Interviewer: How does a binder grip strands where greasy side chains like Leu48 and Ile50 lie among acids and histidines? That is the problem on this DUF3081 domain-containing protein.

The target: MKHTLLRIANELNELILHSDARIECQFARHNDETFTVYLLHFDDRYELCISHLSISTNYSDEEAQEIYEQMKRVIAGEELINE

The starting nanobody: QVQLVESGGGLVQAGDSLRLSCAASGRGFNNYLFAWFRQAPGKEREFVAAIIVEDSVTYYADSVRGRFTISKDNAKNTVNLRMNSLKSEDTAIYYCAARRVKLDEGEDPDAPRNYWGQGTQVTVSS

Designer: It has to cover the hydrocarbon without leaving polar groups unpaired. All structures and outcomes here are computed, with no binding measured. Numbering runs sequentially along each chain, and every swap is made in the parent, the best binder so far.

Interviewer: The first step puts glutamate in place of Leu33, a CDR1 residue resting on the target's Ile50. Does predicted binding go down?

Designer: Yes, it does. Glu33 hydrogen-bonds to the target's His52 but leaves Ile50, and the binder's Asp55 and Thr58 lose their hydrogen bonds. A polar bond probably cannot repay the lost hydrophobic cover.

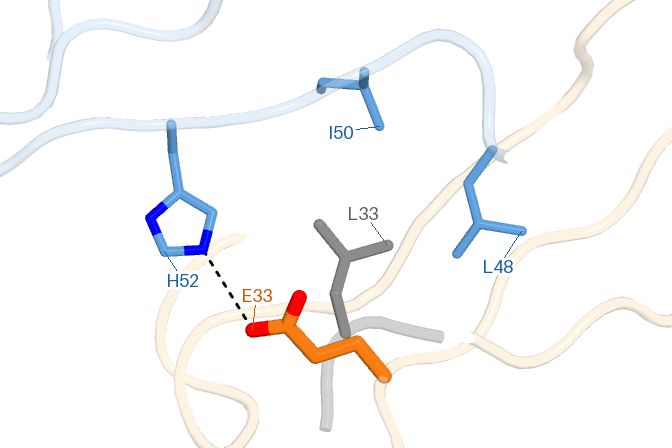
Glutamate in place of Leu33, with the old side chain gray, the new one orange, and target Leu48, Ile50 and His52 blue. Throughout, dashed lines are the polar contacts of just the one model drawn; a bond that most other predictions lack is treated as absent in the text.

Interviewer: In CDR2, Ile52 lies against the target's His52. With threonine in place of Ile52, can the variant out-bind the parent?

Designer: No, it is predicted to fall far short. No reliable pose emerges, so I can only infer that the histidine ring favors the larger, greasier neighbor.

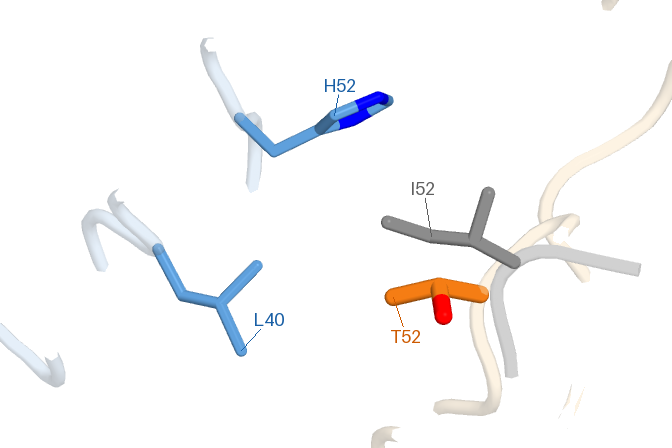
Threonine in place of Ile52, with target Leu40 and His52.

Interviewer: Arg113 in CDR3 touches the target's Glu83. Should I expect tyrosine in place of Arg113 to boost binding?

Designer: No, expect a steep decline. The binder's placement becomes uncertain. Losing a positive charge beside that acid may be the cause.

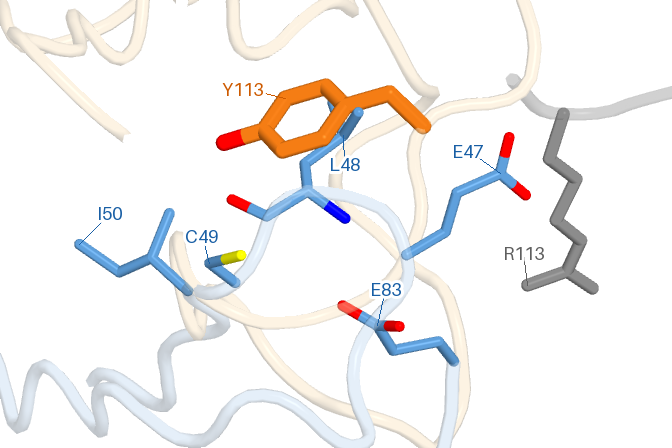
Tyrosine in place of Arg113, laid onto the parent's pose, with target Glu47, Leu48, Ile50 and Glu83.

Interviewer: Tyr59 in CDR2 contacts the target's Glu24, Leu40, Phe42 and Ile50. With glycine in place of Tyr59, does predicted binding drop?

Designer: No, it rises instead, making this the parent. Gly59 only grazes Phe42, and the binder's Trp116 loses its hydrogen bond to target Glu47. But the binder's Phe47 reaches Ile50, and its Arg65 forms a salt bridge with Glu24. The ring may have been crowding its neighbors.

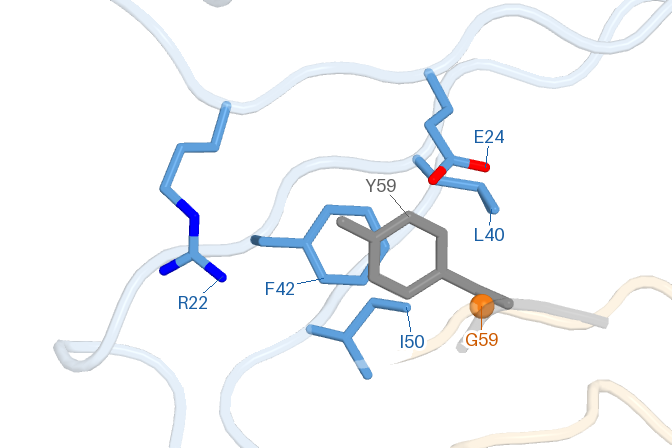
Glycine in place of Tyr59, with target Glu24, Leu40, Phe42 and Ile50.

Interviewer: Can phenylalanine in place of Leu33, over the target's Ile50, out-bind that parent?

Designer: No, the prediction is much weaker. The ring touches target Leu48 as well as Ile50, but the binder's Ala97 comes off Leu48 and its Val101 off target His52. The added bulk seems to displace CDR3.

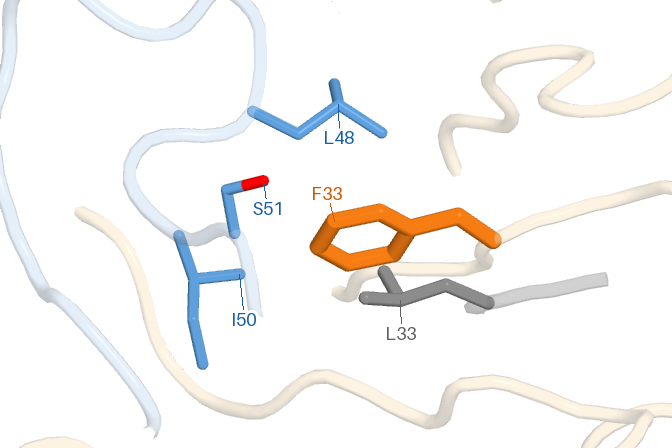
Phenylalanine in place of Leu33, with target Leu48, Ile50 and Ser51.

Interviewer: Glu105 in CDR3 makes no lasting contact with the target. Should I expect a boost from proline in place of Glu105?

Designer: No, expect about the same binding, so the parent stays. Proline makes no lasting contact either, and the loop apparently tolerates its rigidity.

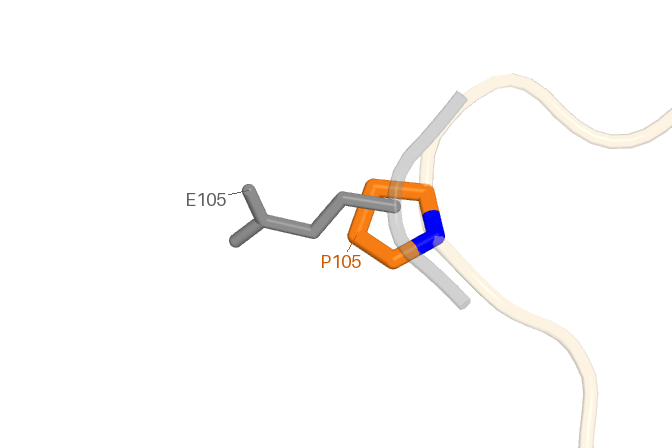
Proline in place of Glu105, with no target residue near enough to draw.

Interviewer: Now phenylalanine in place of Ala97, with glycine in place of Asn114. In CDR3, the alanine touches target Leu48 and the asparagine hydrogen-bonds to target Glu47. Does predicted binding fall?

Designer: Yes, sharply, and no dependable pose remains. The ring may not fit, or glycine may loosen the loop while giving up the bond. This step cannot separate them.

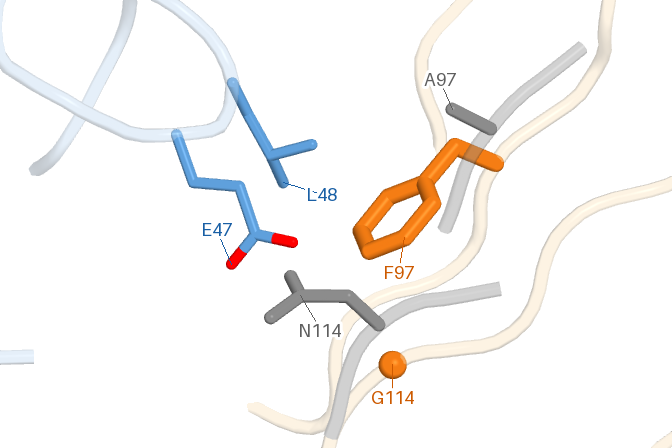
Phenylalanine in place of Ala97 and glycine in place of Asn114, with target Glu47 and Leu48.

Interviewer: Arg99 in CDR3 leans on the target's Leu48, bonds to its Ile50 backbone and forms a salt bridge with its Glu83. Can threonine in place of Arg99 beat the parent?

Designer: No, it falls short in the prediction. Thr99 keeps only the Leu48 contact, presumably lacking the reach and charge for the rest.

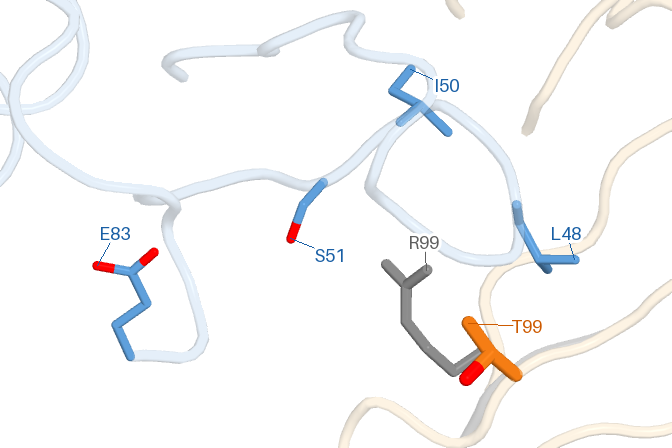
Threonine in place of Arg99, with target Leu48, Ile50 and Glu83.

Interviewer: Val101 in CDR3 meets the target's His52. Should I expect tyrosine in place of Val101 to help?

Designer: No, expect little change, and valine stays. Tyrosine also meets His52, and the binder's Trp116 regains its bond to target Glu47. There seems to be room for a ring, but no clear reward.

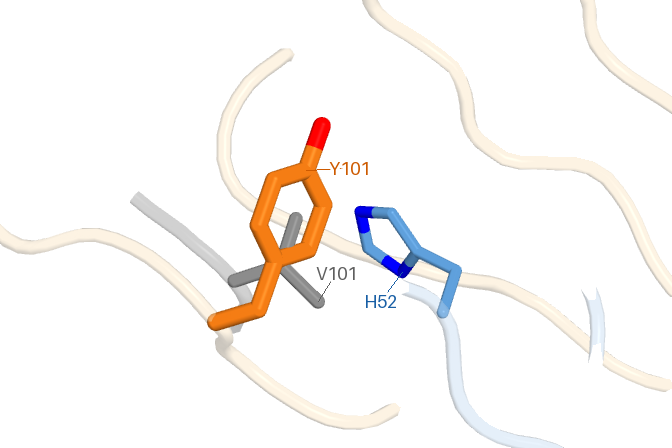
Tyrosine in place of Val101, with target His52.

Interviewer: Next is proline in place of Ile52, with tyrosine in place of Asp55. The isoleucine touches target His52, while the aspartate, also in CDR2, touches target His30 and hydrogen-bonds to Tyr38. Does predicted binding go down?

Designer: Yes, a long way. Pro52 still touches His52, but Tyr55 finds no stable partner and the binder's Val101 loses His52. Proline may distort the loop, though neither swap is isolated.

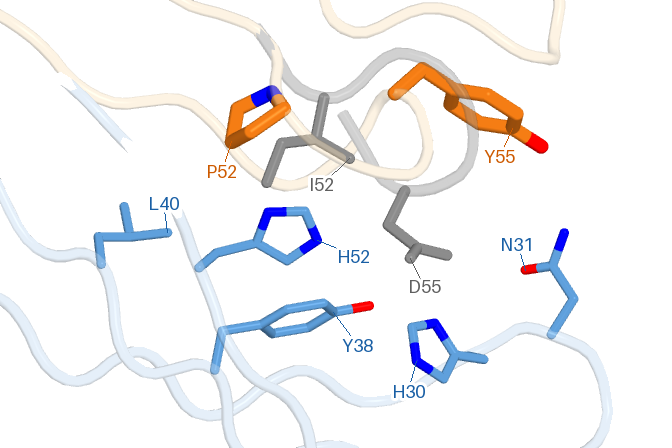
Proline in place of Ile52 and tyrosine in place of Asp55, with target His30, Tyr38 and His52.

Interviewer: Can tryptophan in place of Arg99, the salt-bridge partner of target Glu83, outdo the parent?

Designer: No, it is predicted to do far worse, with no trustworthy pose. Like threonine, it lacks the charge, and its rigid bulk may add a clash.

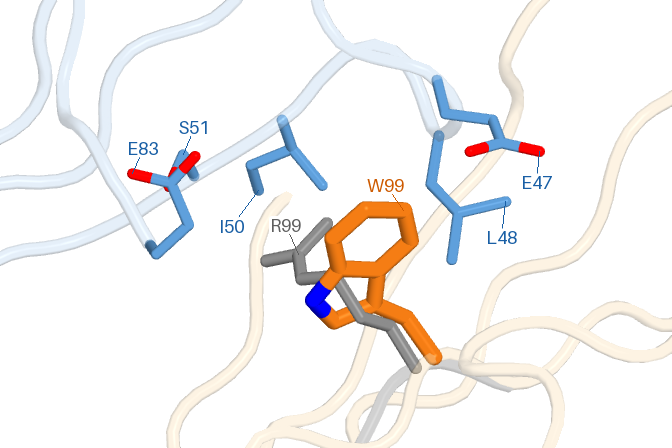
Tryptophan in place of Arg99, with target Leu48, Ile50 and Glu83.

Interviewer: Should I expect a boost from tyrosine in place of Asn114, which bonds to the target's Glu47?

Designer: Yes, a boost is likely, and this becomes the parent. Tyr114 gives up that bond but lies against target Glu47 and Leu48 and hydrogen-bonds to Glu83. The binder's Arg113 gains a bond to the Glu83 backbone, while its Arg99 leaves Leu48. A ring with a polar tip plausibly suits hydrocarbon bordered by acids.

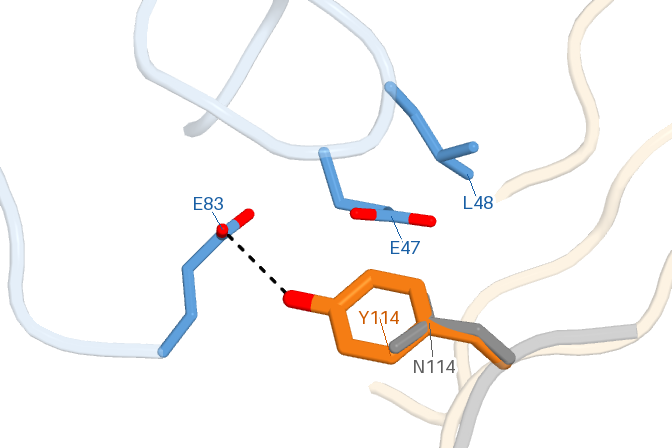
Tyrosine in place of Asn114, with target Glu47, Leu48 and Glu83.

Interviewer: Take isoleucine in place of Val57, with threonine in place of Gly59. In CDR2, the valine sits on target Tyr38 and Leu40, and the glycine just brushes Leu40 and Phe42. Does predicted binding decline?

Designer: No, it climbs, and both swaps carry forward. Ile57 keeps valine's partners, while Thr59 rests on Leu40 and Phe42 and hydrogen-bonds to target Glu24. The binder's Trp116 recovers its bond to target Glu47, though its Phe47 leaves target Ile50. Threonine may fill the space without tyrosine's crowding, but the credit belongs to the pair.

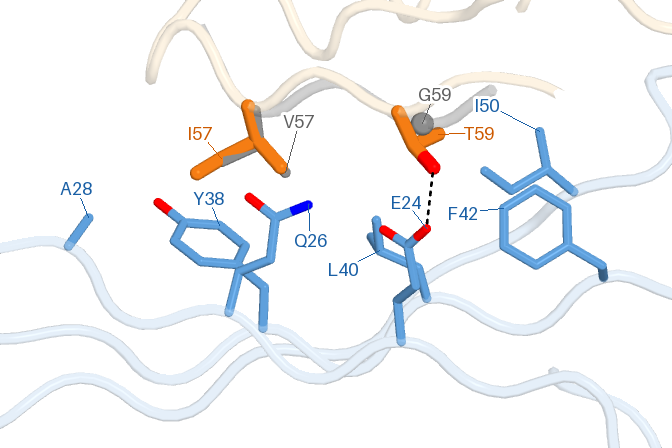
Isoleucine in place of Val57 and threonine in place of Gly59, with target Glu24, Tyr38, Leu40 and Phe42.

Interviewer: What about isoleucine in place of Leu33 and isoleucine in place of Tyr114? The leucine covers target Ile50, and the tyrosine spans target Glu47, Leu48 and Glu83. Can this out-bind the parent?

Designer: No, it is predicted to trail badly. Ile33 only skims Leu48 and Ile50, and Ile114 keeps Glu47 and Leu48 but cannot bond to Glu83. The binder's Ala50 also loses Ile50, and its Trp116 the Glu47 bond. Either the altered branching or the missing hydroxyl could be responsible.

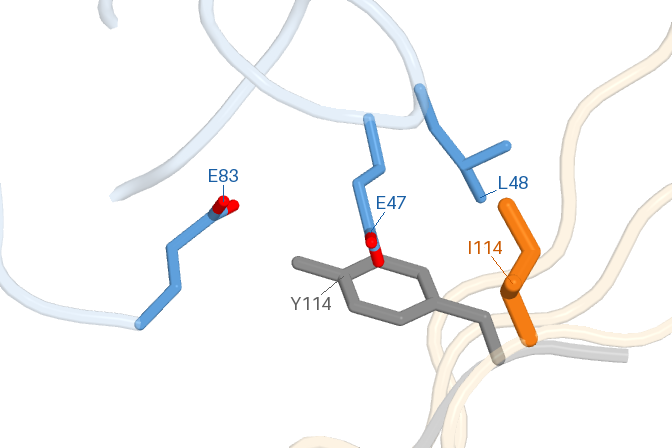
Isoleucine in place of Tyr114, with target Glu47, Leu48 and Glu83.

Interviewer: Should I expect arginine in place of Leu33, on the target's Ile50, to boost binding?

Designer: No, expect a decline. Arg33 stays on Ile50, bonds to its backbone and to target His52, and forms a salt bridge with Glu83. Those contacts don't explain the loss, though partly burying a charge may cost more than they return.

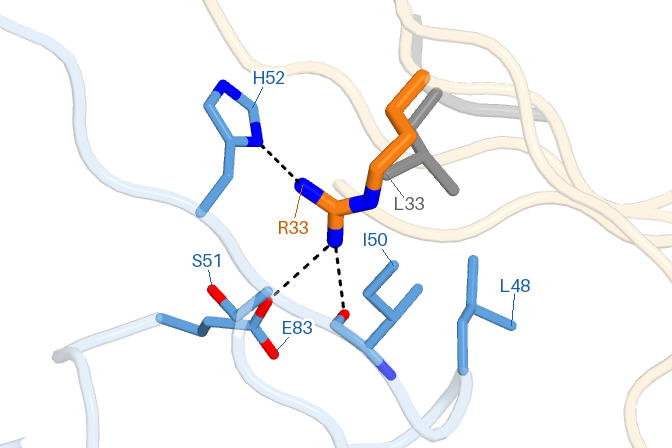
Arginine in place of Leu33, with target Ile50, His52 and Glu83.

Interviewer: Consider alanine in place of Val53, tyrosine in place of Asp55 and leucine in place of Ala111. Of these, only Asp55 steadily touches the target, at His30 and Tyr38. Does predicted binding go down?

Designer: No, it goes up, and all three are kept. Tyr55 loses the hydrogen bond to Tyr38 but spreads across target His30, Thr34, Thr36 and Tyr38 and bonds to Asp32. The binder's Ile52 also reaches Tyr38. Ala53 in CDR2 and Leu111 in CDR3 make no steady contact, so tyrosine is the plausible contributor, though it isn't isolated. It found no partner alongside Pro52, which suggests that the surrounding loop matters.

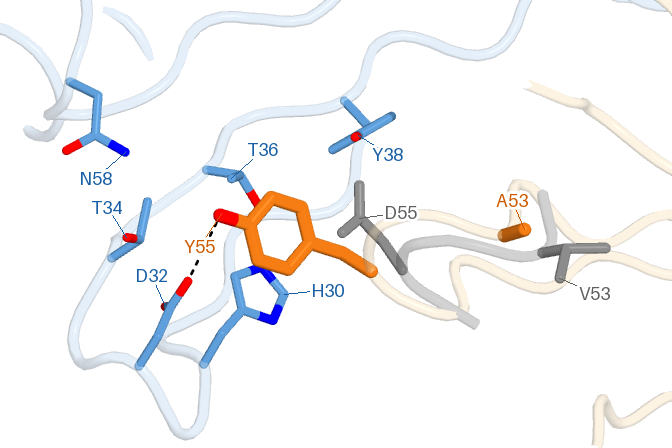
Tyrosine in place of Asp55 and alanine in place of Val53, with target His30, Asp32, Thr34, Thr36 and Tyr38.

Interviewer: Which design comes out best overall?

Designer: That one, carrying Ala53, Tyr55, Ile57, Thr59, Leu111 and Tyr114. It is predicted to bind far better than the start, with a confidently modelled interface.

Its sequence: QVQLVESGGGLVQAGDSLRLSCAASGRGFNNYLFAWFRQAPGKEREFVAAIIAEYSITTYADSVRGRFTISKDNAKNTVNLRMNSLKSEDTAIYYCAARRVKLDEGEDPDLPRYYWGQGTQVTVSS

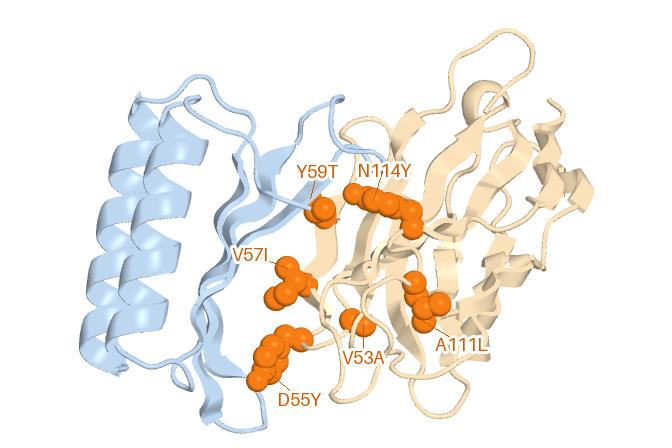
The final complex, with the target pale blue, the binder pale orange and the changed side chains as orange spheres.

Interviewer: So what does this target want from a binder?

Designer: The predictions favor well-fitted hydrophobic cover in the middle. Binder Leu33 sits on target Ile50, binder Phe37, Ala97 and Trp116 surround Leu48, and binder Phe47 meets Phe42. Ile52 and Ile57 cover the target's His52, Tyr38 and Leu40.

Around that, they favor side chains that both pack and bond to the target's acids: Tyr55 for Asp32, a small Thr59 for Glu24, and Tyr114 for Glu83, with Arg99 and Arg113 kept beside that same glutamate. Binder positions 101 and 105 look tolerant.

They argue against charge or a ring at binder position 33, threonine at 52, tyrosine at 59, and giving up either arginine. Added contacts seem to pay only when the side chain fits the space.